Target, large ribosomal subunit protein uL24: MQIRKDDQVEVITGDDKGSPTNRKIAKVLRVLPEKNKIVVEGVNRVWKHLKPSAKNQQGGRLSKEMPIDASNVMLYCPSCKRGVRIGHRFAENGQKQRYCKACSASLGSVGPVKPAHATAAKK

Starting antibody Fv: VH: QVQLQQSGAELVRAGSSVKMSCKASGYTFTNHAINWVKQRPGQGLEWIGYIYPKTGVTSYNEKFKGKTTLTVDRSSSTAYMQLRSLTSEDAAVYFCARGGIGGNYPFTIGMASWGQGTTLTVSS VL: DIQMTQTTSSLSASLGDRVTISCRASQDIGDDLNWYQQKPDGTVKLLIYYASKLYSGVPSRFSGSGSGTDYSLTISNLEHEDIATYFCQQDDELPYTFGGGTKLEIK

Here is the predicted structure of the unmutated complex.
Amino acid sequence: MQIRKDDQVEVITGDDKGSPTNRKIAKVLRVLPEKNKIVVEGVNRVWKHLKPSAKNQQGGRLSKEMPIDASNVMLYCPSCKRGVRIGHRFAENGQKQRYCKACSASLGSVGPVKPAHATAAKK
Amino acid sequence: QVQLQQSGAELVRAGSSVKMSCKASGYTFTNHAINWVKQRPGQGLEWIGYIYPKTGVTSYNEKFKGKTTLTVDRSSSTAYMQLRSLTSEDAAVYFCARGGIGGNYPFTIGMASWGQGTTLTVSS
Amino acid sequence: DIQMTQTTSSLSASLGDRVTISCRASQDIGDDLNWYQQKPDGTVKLLIYYASKLYSGVPSRFSGSGSGTDYSLTISNLEHEDIATYFCQQDDELPYTFGGGTKLEIK
Repeated sequence: MQIRKDDQVEVITGDDKGSPTNRKIAKVLRVLPEKNKIVVEGVNRVWKHLKPSAKNQQGGRLSKEMPIDASNVMLYCPSCKRGVRIGHRFAENGQKQRYCKACSASLGSVGPVKPAHATAAKK
Repeated sequence: QVQLQQSGAELVRAGSSVKMSCKASGYTFTNHAINWVKQRPGQGLEWIGYIYPKTGVTSYNEKFKGKTTLTVDRSSSTAYMQLRSLTSEDAAVYFCARGGIGGNYPFTIGMASWGQGTTLTVSS
Repeated sequence: DIQMTQTTSSLSASLGDRVTISCRASQDIGDDLNWYQQKPDGTVKLLIYYASKLYSGVPSRFSGSGSGTDYSLTISNLEHEDIATYFCQQDDELPYTFGGGTKLEIK
């Protein structure tokens, strides 16, 4: 899964989808890689029955974000100001990066430095 | 219609350099990257690199970094590839292709438009 | 670099047949897989992008499927114009890489 906790994403399909002039951009709260699902802030909110507590004295019902399919979102590119398709490339230090396929900007590093791609001492 | 018109066949001597062109029409040249792809006779396709005309940013397959230089002339909507220090290994058909970077969609379509190819023959 | 493998280098089929061409990536490429057709005259066209999306103007008898490391191009109801070599290509990770190609002949 290319999406990480705390990434910003655009919701591109479903009931919470925005429009080109009012895009739904929100933060990923949790990733569920085994089912290819994610939980996105303010997206797919449903009512959940809760027992009364100090936080919610009524108990009853509370709105909560439920998982959505990762295919319903795209990673946000700050330069393009929208969700974009991404690719991968390696920086000179061997760090794998996500890059924006719309403008080529780096969208952060993913995974550890791989020795095969590092610009370490030649032999 | 999107068209990529490549320069004609080249016969050049080993050790020399050659520069090929890829003239684009039918779209806004600066909005899409131009890729270059090598095909040796009876062999598959090998990506050389791309240039994004809007920014001039290039990306090269490491195999070709010392061999090739990619440039553009925005005023004539033309991309160029120079190959240096030619050997028999460089004899191939070279394609330019539009895609990979650019566009105003949240996704890319791959290399949707290809030139007709430029055949390079290298003589001893 | 991600290696793309098309184990079948050539195949022969009859008009009206349904054929499937396989492509395997050396690692998960997240559906970042394109299919190209190269005609005998050398002309190259995009058929399928993002593993399964049909490019504009491509006949619906072409379809793509697969995920992870294993992908397929299916051509239904073969026509004479389908004589070509078919290449898969990944665009998940630079450098972009192609499969070795599968040459299709019709008898």

The site spans target strand residues H88, K96 and Y99 and loop residues R85, K101 and S104. Light-chain acids meet its positive charges, while heavy-chain CDR-H3 lies against target M74, Y99 and K101. Numbering is sequential along each chain, not an antibody scheme. All structures and binding changes here are computed, and none is measured in the lab.

If heavy-chain P106D and light-chain D91W are made, the binder is predicted to bind far worse. In CDR-H3, P106 rests on target M74, and in CDR-L3, D91 forms a salt bridge and a backbone hydrogen bond with target K101. The variant has no reliable pose. Tryptophan cannot pair with lysine's charge, a plausible cost, but neither substitution is tested alone.

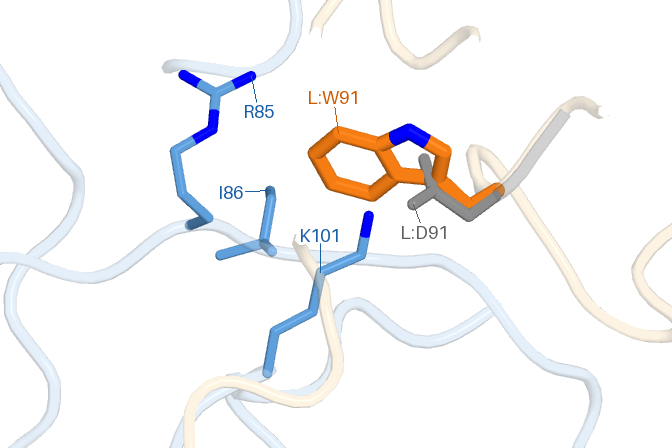
Light-chain D91W laid onto the earlier pose near target R85, I86 and K101, with the old side chain gray, the new one orange and target residues blue. Throughout, dashed lines are the polar contacts of just the one model drawn; some don't hold up in repeat predictions, and the text doesn't count them.

Round 2 tests heavy-chain G100Y and P106G. Predicted verdict: neutral. G100 only grazes target K101, and Y100 finds no steady partner. G106 gives up target M74 and brushes R82 through R85. Heavy-chain I101 and G102 leave target K101 while heavy-chain N104 reaches target P20 and R23, so CDR-H3 seems to trade contacts evenly.

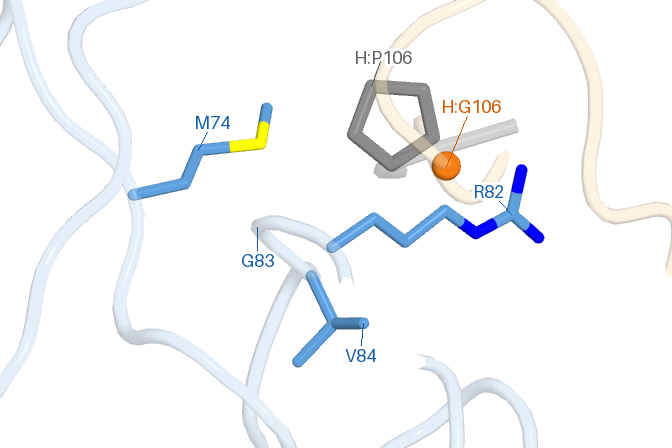
Heavy-chain P106G with target M74, R82, G83 and V84.

Heavy-chain A33L with N104Y is a predicted gain for binding. In CDR-H1, A33 has no steady contact, whereas L33 reaches target A102. N104 only skims target R82, but Y104 hydrogen-bonds to target E10 and lies against S19, P20 and R23. The pose shifts, bringing heavy-chain Y105 onto target I12 as heavy-chain I101 and G102 release target K101. Both larger side chains probably cover previously unused surface, and the pair enters the working design.

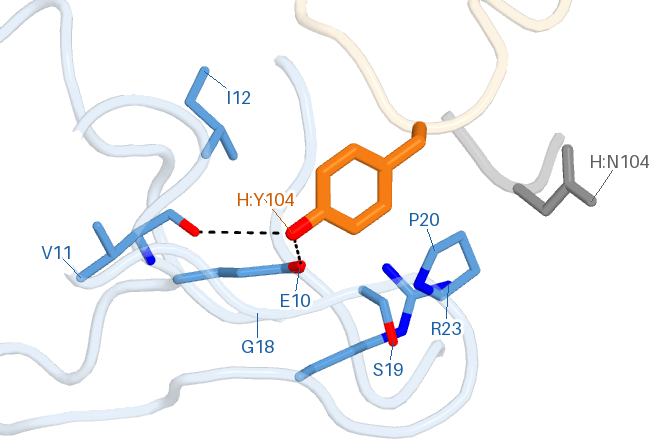
Heavy-chain N104Y, with the old binder laid onto the new pose, near target E10, I12, S19, P20 and R23.

Model output for light-chain D32Q and D92L: severely impaired binding. D32, in CDR-L1, forms salt bridges with target R85 and K101, and D92, in CDR-L3, hydrogen-bonds to target H88. No dependable pose remains. Removing two negative charges beside a basic surface is a likely cause.

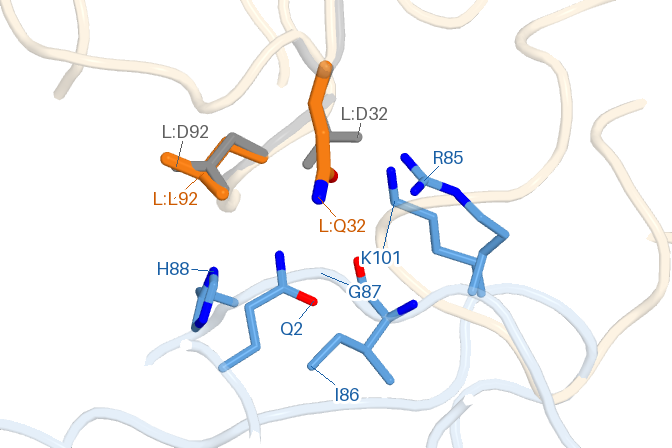
Light-chain D32Q and D92L laid onto the earlier pose near target R85, H88 and K101.

By the model's reckoning, the heavy-chain Y52H variant is a much weaker binder than the working design. Y52, in CDR-H2, sits against target C103, and with histidine the complex is not placed with confidence. The smaller, more polar ring may cover the cysteine poorly, though that one contact hardly explains so large a drop.

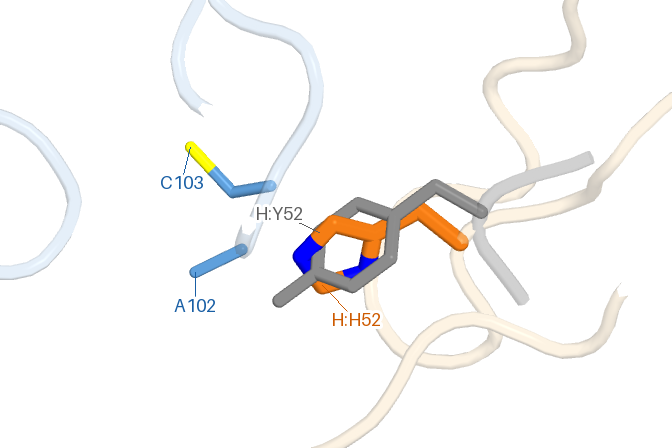
Heavy-chain Y52H with target A102 and C103.

Heavy-chain L33K with Y105R probably makes a far worse binder. L33 and Y105 cover nonpolar target A102 and I12, and the variant has no trustworthy pose. Both substitutions put positive charge on hydrophobic spots of an already basic target, so either could be responsible.

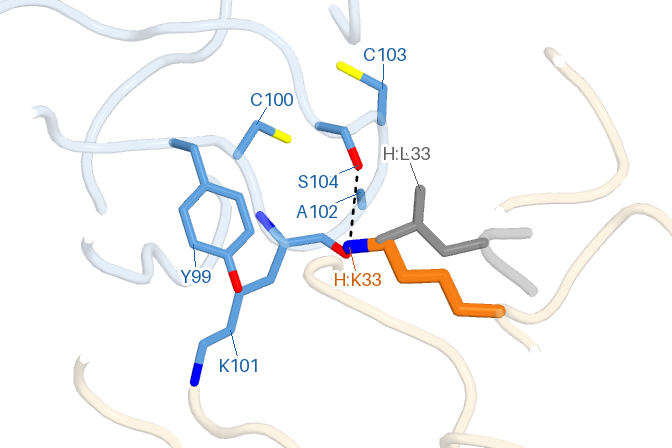
Heavy-chain L33K beside target Y99 through S104.

If heavy-chain G99E is made, the binder is expected to bind better. G99, at the base of CDR-H3, has no steady contact, and E99 only just reaches target K101. Further along, heavy-chain P106 gains target R85, and heavy-chain F107 gains target R82 and A102. With so little direct contact, the benefit may come from general charge attraction or a reshaped loop. The working design keeps G99E.

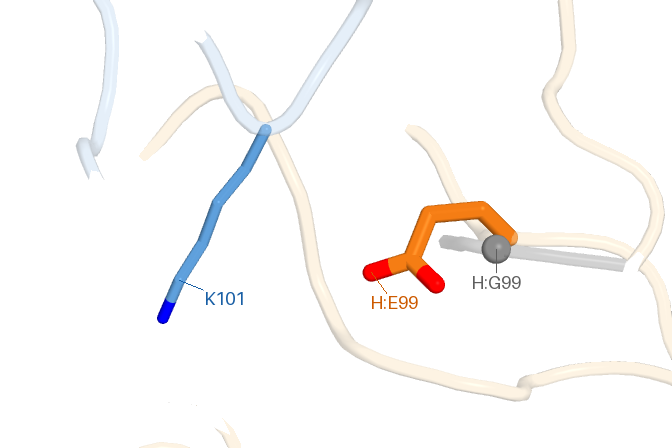
Heavy-chain G99E with target K101.

Round 8 tests heavy-chain L33P and P106G. Predicted verdict: neutral. Proline preserves leucine's contact with target A102, while G106 exchanges packing on target R85 for a backbone hydrogen bond to R82. Heavy-chain Y105 moves from target E10 and M74 to G18 and S19. Gains and losses appear to cancel, and neither substitution is kept.

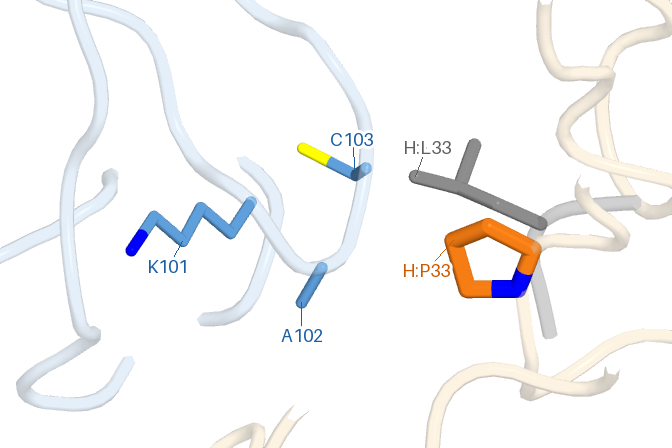
Heavy-chain L33P with target K101, A102 and C103.

Heavy-chain L33P with Y52S is a large predicted loss for binding. L33 and Y52 cover neighboring target residues A102 and C103, and the variant cannot be placed reliably. Since P33 is tolerated in round 8 and Y52H fails alone, suspicion falls on losing the tyrosine.

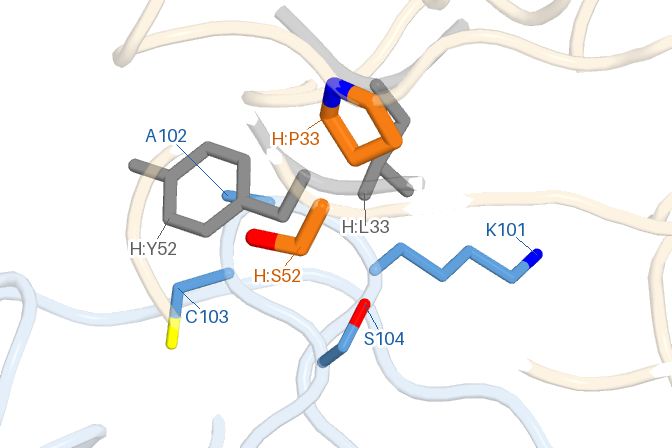
Heavy-chain L33P and Y52S beside target K101 through S104.

Model output for light-chain D32F: greatly impaired binding. Aspartate bridges target R85 and K101, whereas phenylalanine yields no convincing pose. Together with round 4, this single substitution suggests that the position needs its negative charge.

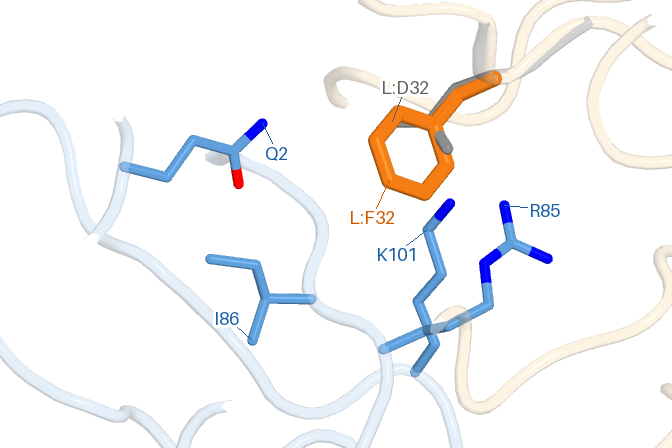
Light-chain D32F laid onto the earlier pose near target R85, I86 and K101.

By the model's reckoning, the light-chain D92F variant is a far weaker binder than the working design. F92 keeps the backbone hydrogen bonds to target H88, but replaces aspartate's side-chain hydrogen bond with ring packing. Added bulk apparently cannot make up for the lost polar contact and charge.

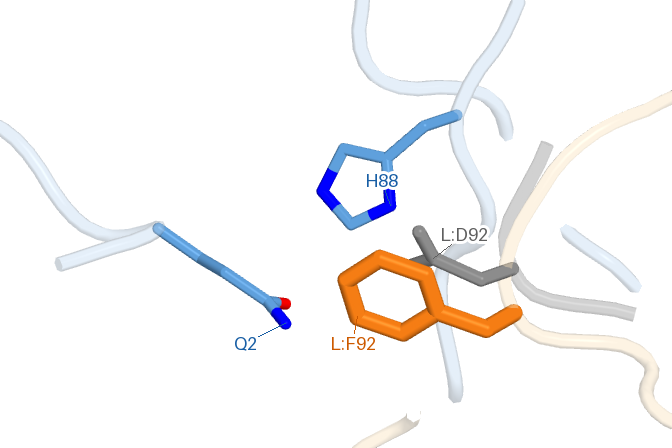
Light-chain D92F with target Q2 and H88.

Heavy-chain V57A with P106G probably makes a better binder. In CDR-H2, V57 grazes target S104, and A57 has no steady contact. G106 again swaps packing on target R85 for a backbone hydrogen bond to R82, using a backbone freed from proline's ring. Heavy-chain Y105 shifts to target G18 and S19, and heavy-chain F107 leaves target R82 and gains I12. Both substitutions are carried forward, but P106G also appears in two neutral pairs, so it cannot take sole credit.

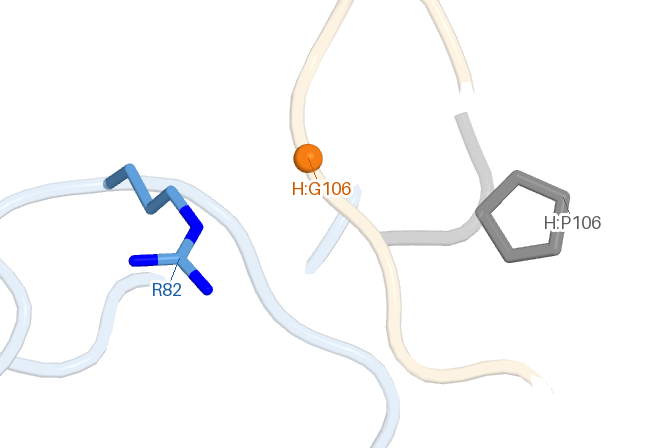
Heavy-chain P106G, with the old binder laid onto the new pose, near target R82.

If heavy-chain Y105S and G106N are made, the binder is predicted to bind worse. Y105 covers target I12, G18 and S19, whereas S105 hydrogen-bonds to target E10 and G83. N106 replaces the hydrogen bond to target R82 with one to G83 and touches R82, V84 and A102. Heavy-chain F107 loses target I12, though heavy-chain Y104 picks it up. The new polar contacts seem not to repay the lost aromatic packing.

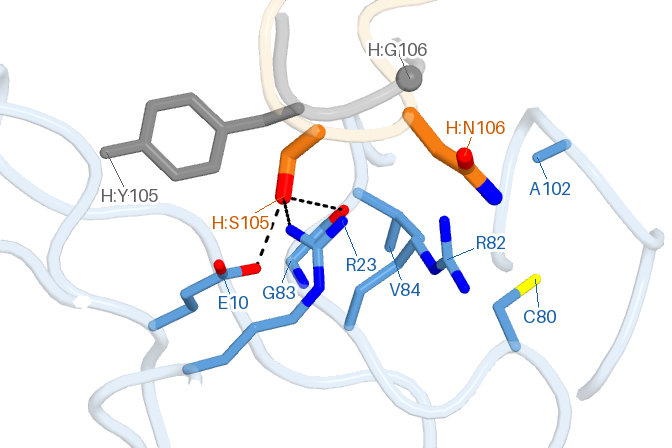
Heavy-chain Y105S and G106N with target E10, R82, G83, V84 and A102.

Round 14 tests heavy-chain L33P and F107S. Predicted verdict: a large loss. P33 still touches target A102. F107 spans target I12, M74, G83 and R85, but serine retains only R85. Uncovering that largely nonpolar patch is the likelier cause, given that P33 is tolerated in round 8.

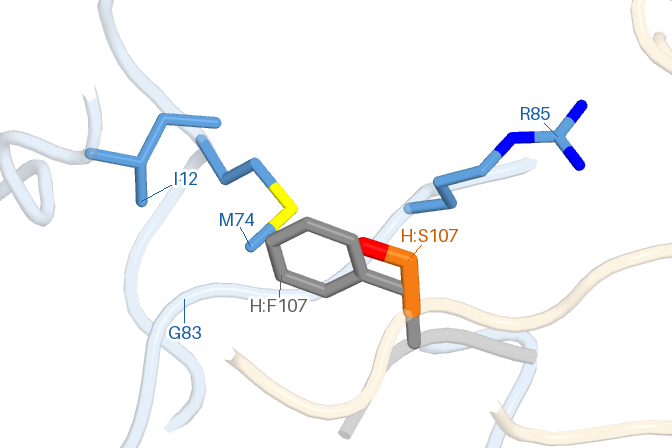
Heavy-chain F107S with target I12, M74, G83 and R85.

Heavy-chain G106S with light-chain Y50F is predicted to be binding-neutral. S106 keeps the backbone hydrogen bond to target R82 and adds packing there. In CDR-L2, Y50 lies against target R85, which F50 scarcely reaches. The effects may be small or may offset each other, and the working design is unchanged.

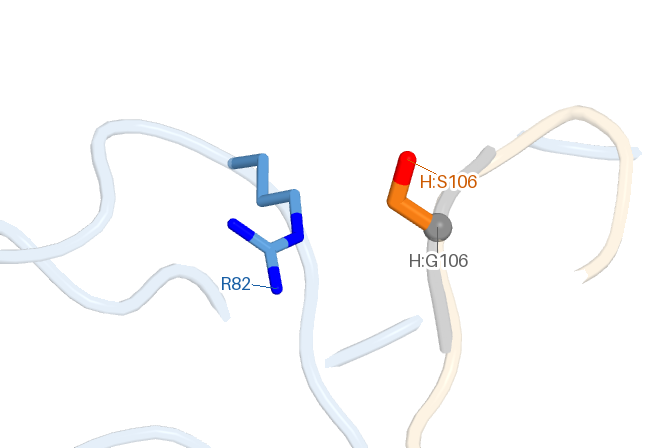
Heavy-chain G106S with target R82.

The best design comes from round 12 and carries heavy-chain A33L, V57A, G99E, N104Y and P106G, with the light chain unchanged. It has a confidently modelled interface and is predicted to bind far better than the start.

Final Fv: VH: QVQLQQSGAELVRAGSSVKMSCKASGYTFTNHLINWVKQRPGQGLEWIGYIYPKTGATSYNEKFKGKTTLTVDRSSSTAYMQLRSLTSEDAAVYFCAREGIGGYYGFTIGMASWGQGTTLTVSS VL: DIQMTQTTSSLSASLGDRVTISCRASQDIGDDLNWYQQKPDGTVKLLIYYASKLYSGVPSRFSGSGSGTDYSLTISNLEHEDIATYFCQQDDELPYTFGGGTKLEIK

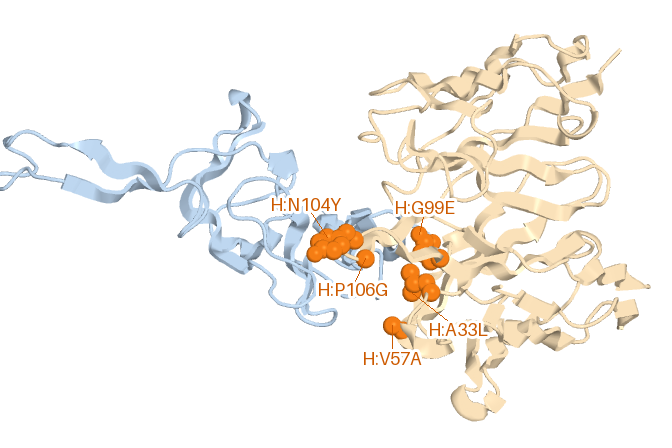
The final complex, with the target pale blue, the binder pale orange and side chains that differ from the start as orange spheres.

Against this target, the predictions favor acids facing the basic residues: light-chain D32 and D91 at target R85 and K101, with heavy-chain E99 nearby. They also favor light-chain D92 hydrogen-bonding to target H88. Light-chain E93, L94 and Y96 extend the interface to target K96 and Y99, but are untested.

On the heavy chain, the predictions favor aromatic cover: Y52 on target C103, Y104 and Y105 along target G18 to P20, and F107 over target I12 and M74. Heavy-chain position 33 suits a nonpolar side chain against target A102, and position 106 suits glycine or serine, whose backbone can bond to target R82. They argue against removing the light-chain aspartates, shrinking the heavy-chain aromatics or placing positive charge on the nonpolar contacts.